# Tuning a nanobody against a NifB/NifX family protein

The surface this nanobody covered was a largely hydrophobic patch, where helical side chains lay beside a strand and a short loop with exposed backbone. It belonged to a NifB/NifX family molybdenum-iron cluster-binding protein from Desulfobacterales. All structures and all gains or losses in binding came from computation, and none was checked by experiment.

Target sequence: MRVAVAVWKDRISPVFDVSRDILVLDIENGIITGKHGERFASDNSAHKLTRLAELRVQKLICGAISQPLADMLTSNGIKTLSFIAGGIEEVIAAYLAGNLPNPALSMPGCCSRRRRSRREVGLGRYRKNTWDTGETTNQKDK

Starting nanobody: DVQLQESGGGLVQAGGSLRLSCAASGSIYKFWQVGWWRQAPGKEREFVARIFSNGGINLADSVKGRFTISIDSAENTLALQMNRLKPEDTAVYYCFAQSFRTYWGQGTQVTVSS

Folding the sequences together gives this model.
């Protein structure tokens, strides 16, 4: 699986629409098997989409993203995990652990109002990822 | 560079126990995850167990209830307690540690006789 992370210095870039630098990760069975940096030539949305497609990126981890750009990525098979904040290492570690989204690694006020109100009691939703699917207890009734 | 060294492998009868250890040349807590993989003769390497930096633990379904993974912070070592061993657990066991890079040990042989 190939994952791009929008970066600015050692942190997640705050706004993807104006972000130029990405870290491209190859991930197999929850292990990073390769990494390299890439830089967009411009902020143009079509350029960013084309470049991500050329890099065979399947998922983007980023901060804020405009709805038109998010829709373009989704329509082209690129999944987004957006409104993420924090240091790159913290975010990548949480992603590999199946712990994104995570309130501690979310932009202020973005996730508390939509995630916390939908569950009845104590149901973990982000525990489901490809290498953690053997731990299915929280989708069961409790 | 980080160096990992496994120990504690050996020959044991089915139903027995072994404890594997993995010593790291740097602090084990700086990694995002640490764990164990194994490779049986003629098979692909397979996941066994890991601990994430947030304390989360994953175990392969084939070892749940029998294996326990832990970190000894005083000794800076990763441990795998293997109980109720079966012939199917016979493999070379590899320690791994990951940050941006993945580090592997050289492996330790575990052989479970019937």
């Amino acid at each position: 699986m190939r994952v791009a992370v929008a970066v600015w210095k050692d942190r997640i870039s705050p706004v993807f629409d104006v972000s130029r630098d990405i870290l491209v990760l190859d991930i197999e069975n929850g292990i990073i098997t390769g990494k390299h940096g890439e830089r967009f030539a411009s902020d143009n949305s079509a350029h960013k989409l084309t470049r991500l497609a050329e890099l065979r990126v399947q998922k983007l981890i980023c901060g804020a993203i405009s709805q038109p750009l998010a829709d373009m990525l989704t329509s082209n098979g690129i999944k987004t995990l957006s409104f993420i904040a924090g240091g790159i290492e913290e975010v990548i570690a949480a992603y590999l652990a199946g712990n994104l989204p995570n309130p501690a690694l979310s932009m202020p006020g973005c996730c508390s109002r939509r995630r916390r109100s939908r569950r009845e009691v104590g149901l973990g939703r982000y525990r489901k990822n490809t290498w953690d699917t053997g731990e299915t207890t929280n989708q069961k009734d409790k | 560079d980080v160096q990992l060294q496994e120990s504690g492998g050996g020959l044991v009868q089915a139903g027995g126990s072994l404890r594997l250890s993995c010593a790291a040349s740097g602090s084990i807590y700086k990694f995002w995850q640490v764990g164990w993989w194994r490779q049986a003769p003629g098979k692909e390497r397979e996941f066994v167990a890991r601990i994430f930096s947030n304390g989360g633990i994953n175990l392969a379904d084939s070892v749940k209830g029998r294996f326990t993974i832990s970190i000894d912070s005083a000794e800076n070592t990763l441990a795998l307690q293997m109980n109720r061993l079966k012939p199917e657990d016979t493999a070379v066991y590899y320690c791994f540690a990951q940050s941006f890079r993945t580090y592997w040990g050289q492996g330790t042989q575990v052989t479970v006789s019937s």

Residues are numbered sequentially along each chain, not by an antibody scheme. Every swap was made in the nanobody, and each trial was built on, and compared with, the best design so far.

Trial 1. R50Y replaced a CDR2 arginine that only grazed the target's Asn29 and Gly30. Predicted affinity was lower, and the swap was dropped. The variant could not be placed reliably, so its contacts offered no explanation, though a rigid ring may suit this loop less than a flexible hydrogen-bond donor does.

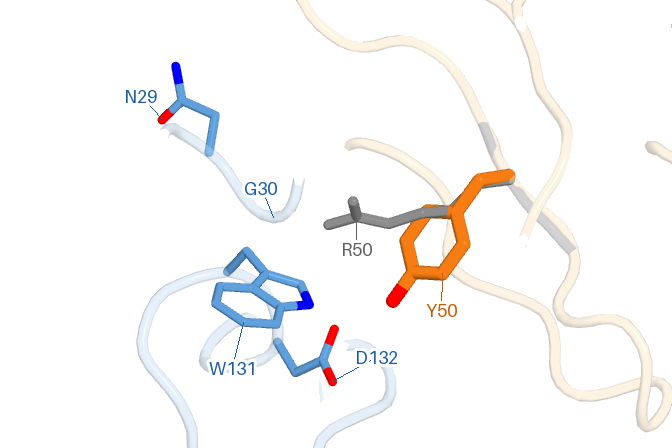
R50Y laid onto the earlier pose near target Asn29, Gly30, Trp131 and Asp132, with the old side chain gray, the new one orange and target residues blue. The close-ups each come from a single predicted structure, whose polar contacts are dashed; the text follows the consensus of the predictions, so the two can differ.

Trial 2. N58K changed a CDR2 asparagine with no consistent target contact. Predicted affinity was essentially unchanged, so asparagine stayed. Although the nanobody moved, lysine found no partner either, which probably left the added charge with little to do.

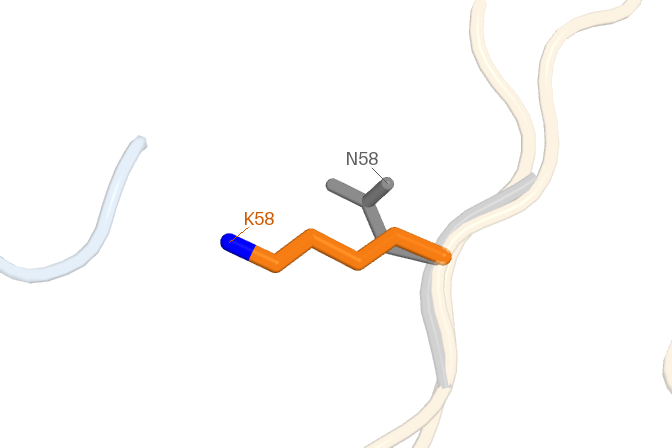
N58K, with the old binder laid onto the new pose and no target residue close enough to draw.

Trial 3. F96L altered a CDR3 phenylalanine resting against the target's Ile31. The modelled interface improved, and this became the best design so far. Leucine kept that contact, while the pose shifted and the nanobody's Gln98 lost its own packing against Ile31. A smaller, branched hydrophobe may have fitted the isoleucine more comfortably.

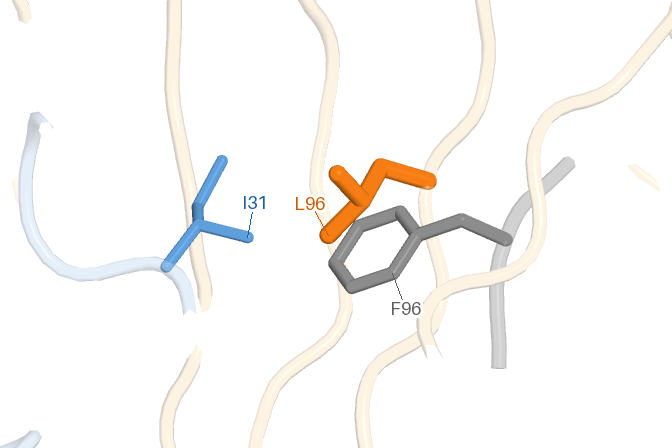
F96L beside target Ile31.

Trial 4. F52M exchanged a CDR2 ring that lay against the target's helical Leu96 and Ala97. The swap was predicted to diminish binding and was discarded. In the altered pose, methionine reached Ala97 but not Leu96, suggesting that a broad ring covered this part of the helix better.

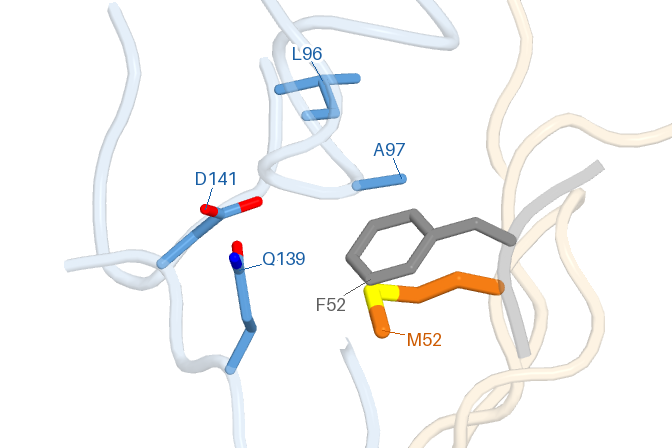
F52M with target Leu96, Ala97, Gln139 and Asp141.

Trial 5. Q33V replaced the CDR1 glutamine that hydrogen-bonded to the backbone of the target's Gly30. The modelled interface deteriorated sharply, so glutamine was retained. No trustworthy pose emerged, but valine's short, nonpolar side chain cannot make that bond, a likely source of the loss.

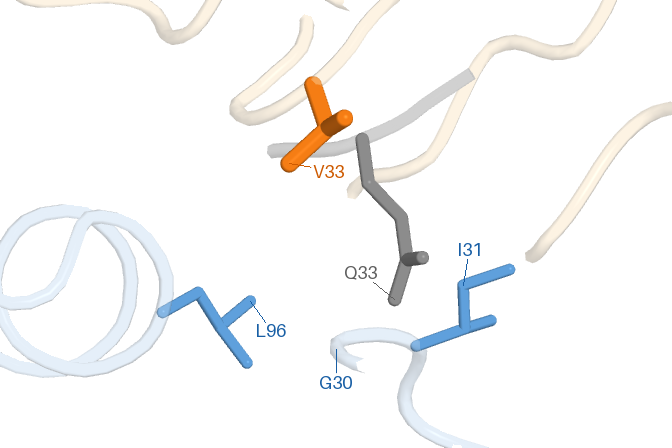
Q33V near target Gly30, Ile31 and Leu96.

Trial 6. F100H changed the CDR3 phenylalanine nestled among the target's Leu23, Lys35, Glu89 and Ile92. Predicted affinity was far lower, and the variant was set aside. Its placement was uncertain. Histidine is smaller and more polar, and probably made a poor partner for the hydrocarbon lining this site.

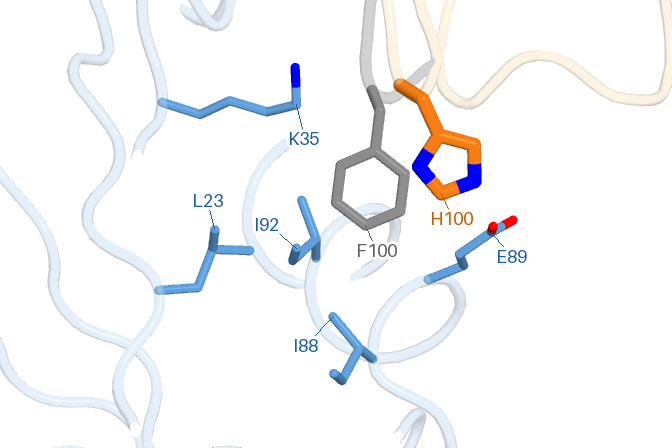
F100H laid onto the earlier pose among target Leu23, Lys35, Ile88, Glu89 and Ile92.

Trial 7. R50N and N58L were made together in CDR2. Arg50 now hydrogen-bonded to the backbone of the target's Asn29, while the nanobody's Asn58 had no regular partner. The pair was predicted to diminish binding greatly and was not kept. No dependable pose was found. Asparagine may have been too short to replace arginine, but leucine's share of the loss could not be separated.

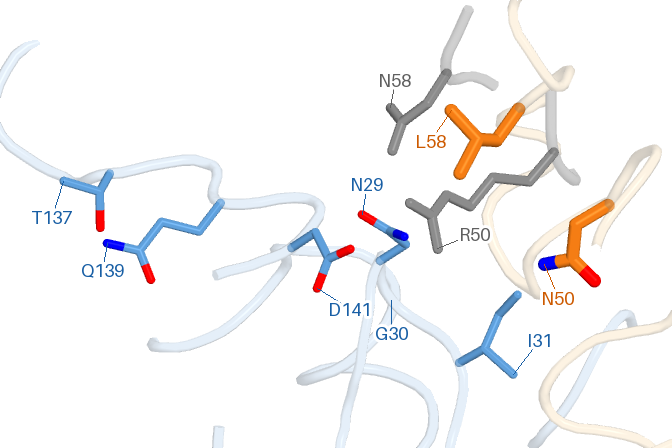
R50N and N58L with target Asn29, Gly30, Ile31, Thr137, Gln139 and Asp141.

Trial 8. F100W enlarged the CDR3 ring that touched the target's Leu23, Lys35, Glu89 and Ile92. Predicted affinity was higher, and the swap was carried forward. Tryptophan held those contacts, reached Ile88, and formed a hydrogen bond to Glu89 and a backbone hydrogen bond with Lys35. As the pose adjusted, the nanobody's Gln98 regained the target's Ile31. Histidine can also donate a hydrogen bond, so the indole's larger hydrophobic face probably mattered.

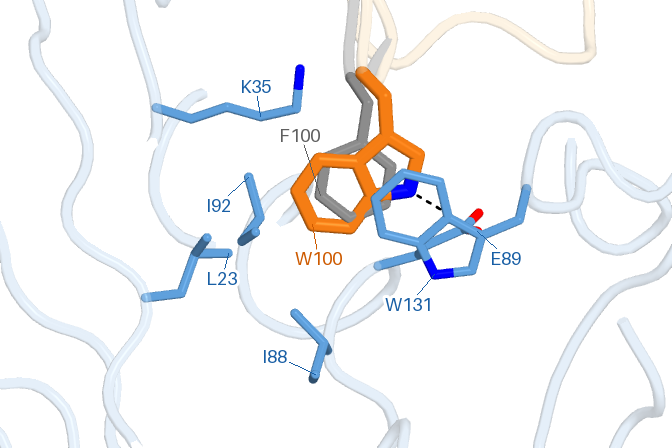
F100W, with the old binder laid onto the new pose, among target Leu23, Lys35, Ile88, Glu89, Ile92 and Trp131.

Trial 9. Y29E put an acid in place of a CDR1 tyrosine that had no lasting contact with the target. The modelled interface neither improved nor deteriorated appreciably, and tyrosine remained. The pose moved, but glutamate was equally unengaged, which suggested a peripheral position.

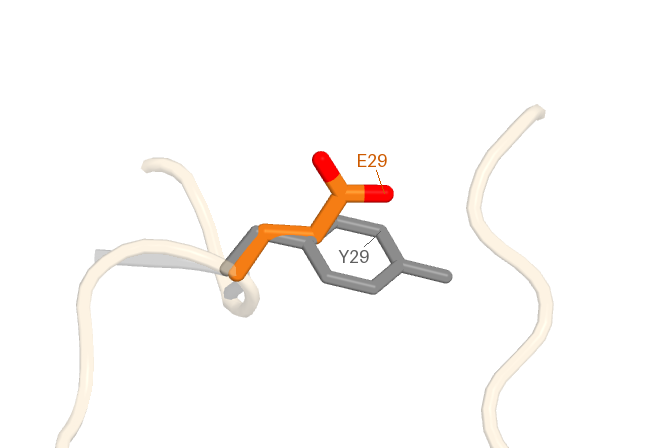
Y29E, with the old binder laid onto the new pose and no target residue within drawing range.

Trial 10. S99R lengthened a CDR3 serine that did not consistently reach the target. The swap was predicted to boost binding and joined the best design so far. Arginine formed a salt bridge with the target's Glu89, and a shift in pose brought the nanobody's Thr102 against the target's Ile31. The long, positive side chain likely helped by reaching a charge that serine could not.

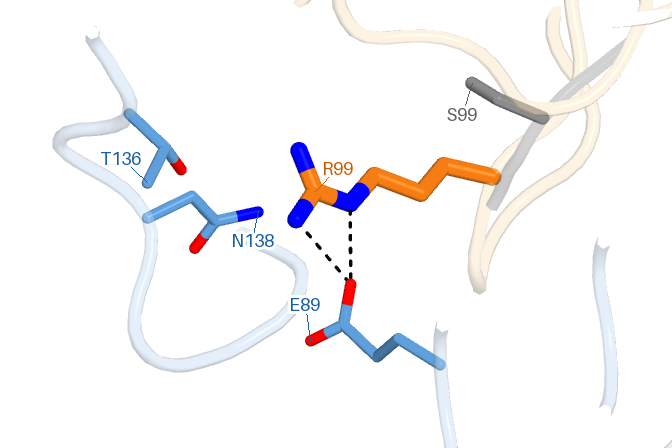
S99R with target Glu89, Thr136 and Asn138.

Trial 11. Y29S shortened the CDR1 tyrosine, which by now leaned on Trp131 and Thr133 in the target's C-terminal tail. Predicted affinity stayed about level, and the swap was not adopted. Serine made no stable contact, and the nanobody's Val34, Ser53 and Ile71 also lost Trp131 as the pose changed. These tail contacts apparently contributed little.

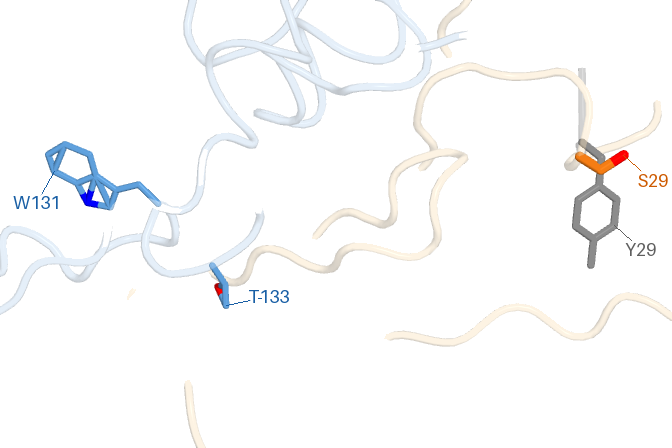
Y29S beside target Trp131 and Thr133.

Trial 12. F31N and R101H replaced a CDR1 phenylalanine that brushed the target's Trp131 and a CDR3 arginine lying against its Asp141 and Lys142. The modelled interface deteriorated severely, and both were dropped. In a shifted pose, the new asparagine just skimmed the target's Ala93, histidine had no steady partner, and the nanobody's Tyr29, Val34 and Ser53 left Trp131. Having looked dispensable before, tail contacts did not readily explain the loss, and neither swap was tested alone.

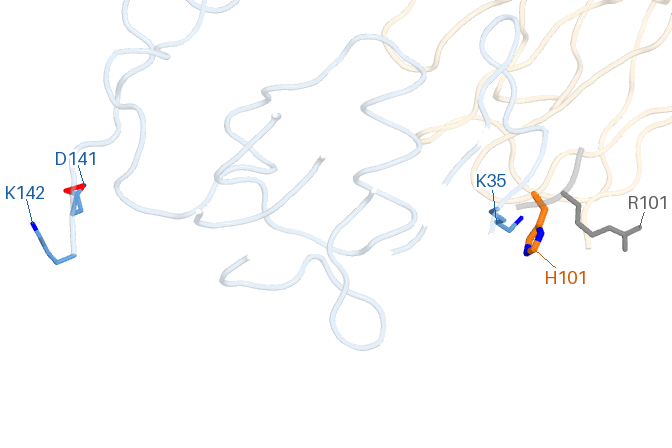
R101H with target Lys35, Asp141 and Lys142.

Trial 13. G55T added a side chain to a CDR2 glycine in faint contact with the target's Asn129 and Thr130. Predicted affinity was lower, so glycine stayed. Threonine met the target's Ala97 and Asn99, but the nanobody moved: its Trp32 lost the target's Ile32, and its Val34 and Ile71 lost Trp131. The branched residue may have strained the loop or nudged the nanobody off better contacts.

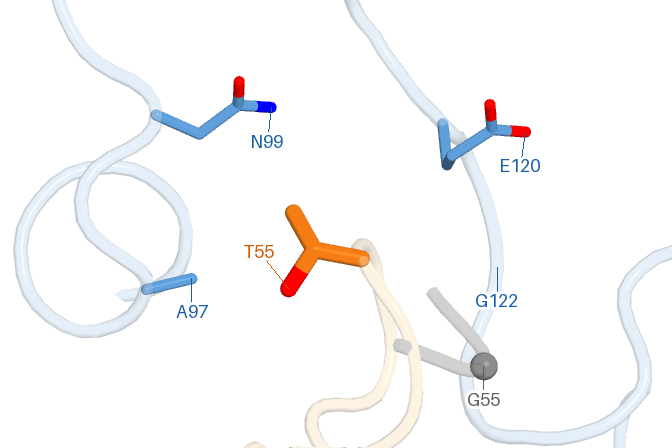
G55T, with the old binder laid onto the new pose, near target Ala97, Asn99, Glu120 and Gly122.

Trial 14. R101T removed the CDR3 arginine that met the target's terminal Asp141 and Lys142. Predicted binding hardly changed, and the best design so far stood. Threonine held no contact, again implying that the tail mattered little.

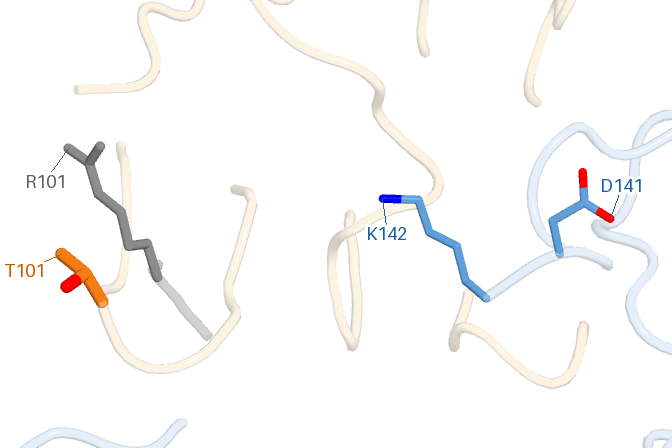
R101T near target Asp141 and Lys142.

Trial 15. R101G and T102L changed that same arginine and its CDR3 neighbor, a threonine that touched the target's Ile31 and hydrogen-bonded to the backbone of Ile32. The modelled interface improved, and both were kept. Glycine had no partner, and leucine packed against Ile31 without the hydrogen bond. In the new pose, the nanobody's Val34 lost the target's Trp131, while Trp100 recovered its backbone bond with the target's Lys35, which had lapsed. Hydrophobic packing, backbone freedom or both may have helped, but neither swap could be credited alone.

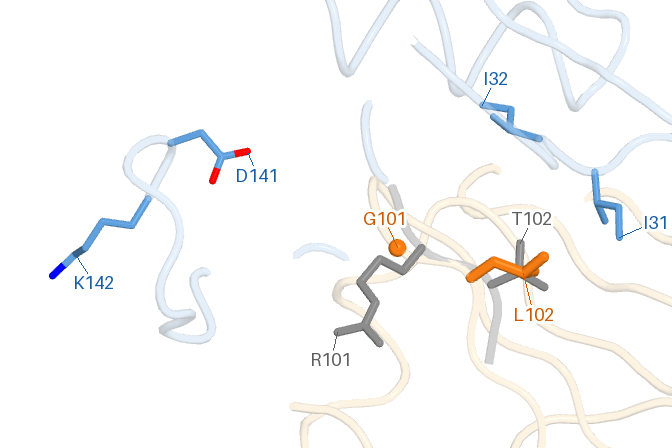
T102L and R101G with target Ile31, Ile32, Asp141 and Lys142.

Trial 16. L96E introduced a charge at the CDR3 leucine pressed against the target's Ile31. Predicted affinity was much lower, and leucine was retained. Glutamate scarcely reached Ile31. With the pose displaced, the nanobody's Arg50 packed against the target's Gly30, but its Trp32 lost the target's Leu96. An unpaired carboxylate was probably costly on this nonpolar surface.

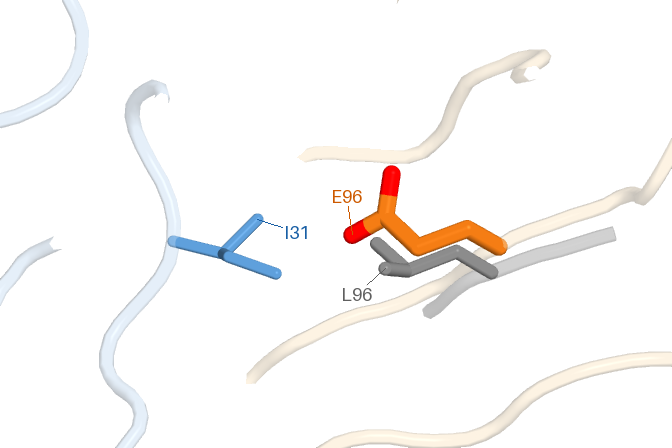
L96E beside target Ile31.

Trial 17. R50I and F52Y altered the CDR2 arginine bonded to the backbone of the target's Asn29 and Gly30, and the phenylalanine covering its Leu96 and Ala97. Together they were predicted to diminish binding, and neither was kept. Tyrosine preserved the ring's contacts and the nanobody's Gln33 gained the target's Leu96 in a shifted pose, but isoleucine engaged nothing consistently. Losing arginine's hydrogen bonds was a plausible cause, though tyrosine's effect was not isolated.

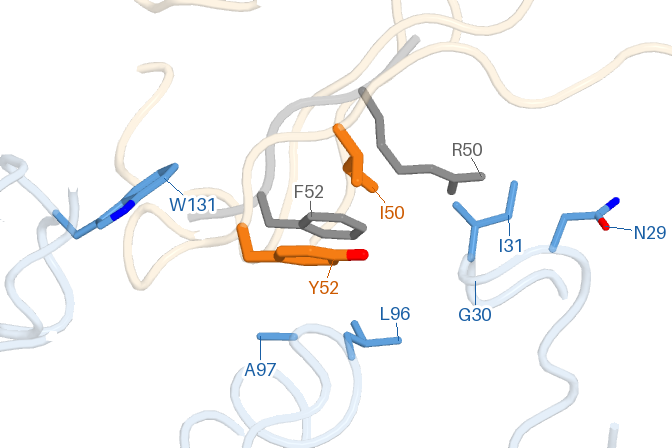
F52Y and R50I with target Asn29, Gly30, Ile31, Leu96, Ala97 and Trp131.

The best design overall came from trial 15 and carried F96L, S99R, F100W, R101G and T102L, all in CDR3. Its predicted affinity was far higher than the starting nanobody's, and its interface was modelled with confidence.

Final nanobody: DVQLQESGGGLVQAGGSLRLSCAASGSIYKFWQVGWWRQAPGKEREFVARIFSNGGINLADSVKGRFTISIDSAENTLALQMNRLKPEDTAVYYCLAQRWGLYWGQGTQVTVSS

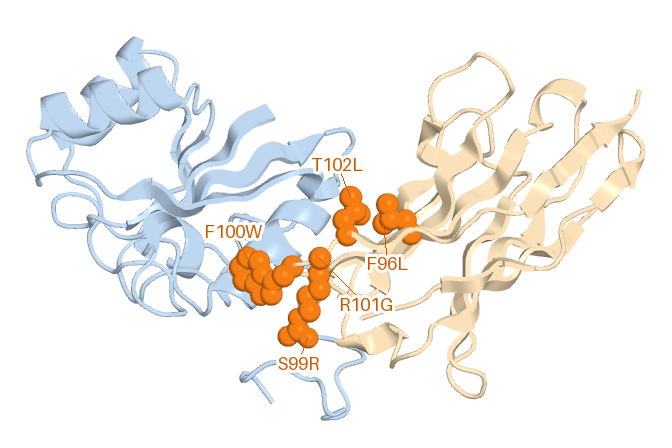
The final complex, with the target pale blue, the nanobody pale orange and the side chains that differ from the start as orange spheres.

What the predictions favored on this target was hydrophobic coverage edged with specific polar bonds. The target's Ile31 took nonpolar partners: the nanobody's Leu96 and Leu102, with framework Trp37 and Trp104. The site lined by the target's Leu23, Lys35, Ile88, Glu89 and Ile92 preferred tryptophan at nanobody position 100, with arginine at 99 pairing with Glu89. The nanobody's Trp32, never varied, and Phe52 laid aromatic rings along the helix.

The target's backbone from Asn29 to Ile32 was served by long, polar side chains, namely the nanobody's Gln33, Arg50 and the untested Gln98. The predictions argued against replacing Gln33 or Arg50, placing an acid at nanobody position 96, shrinking the ring at 100, trading the ring at 52 for methionine or adding bulk at 55. They gave little reason to pursue contacts with the target's tail.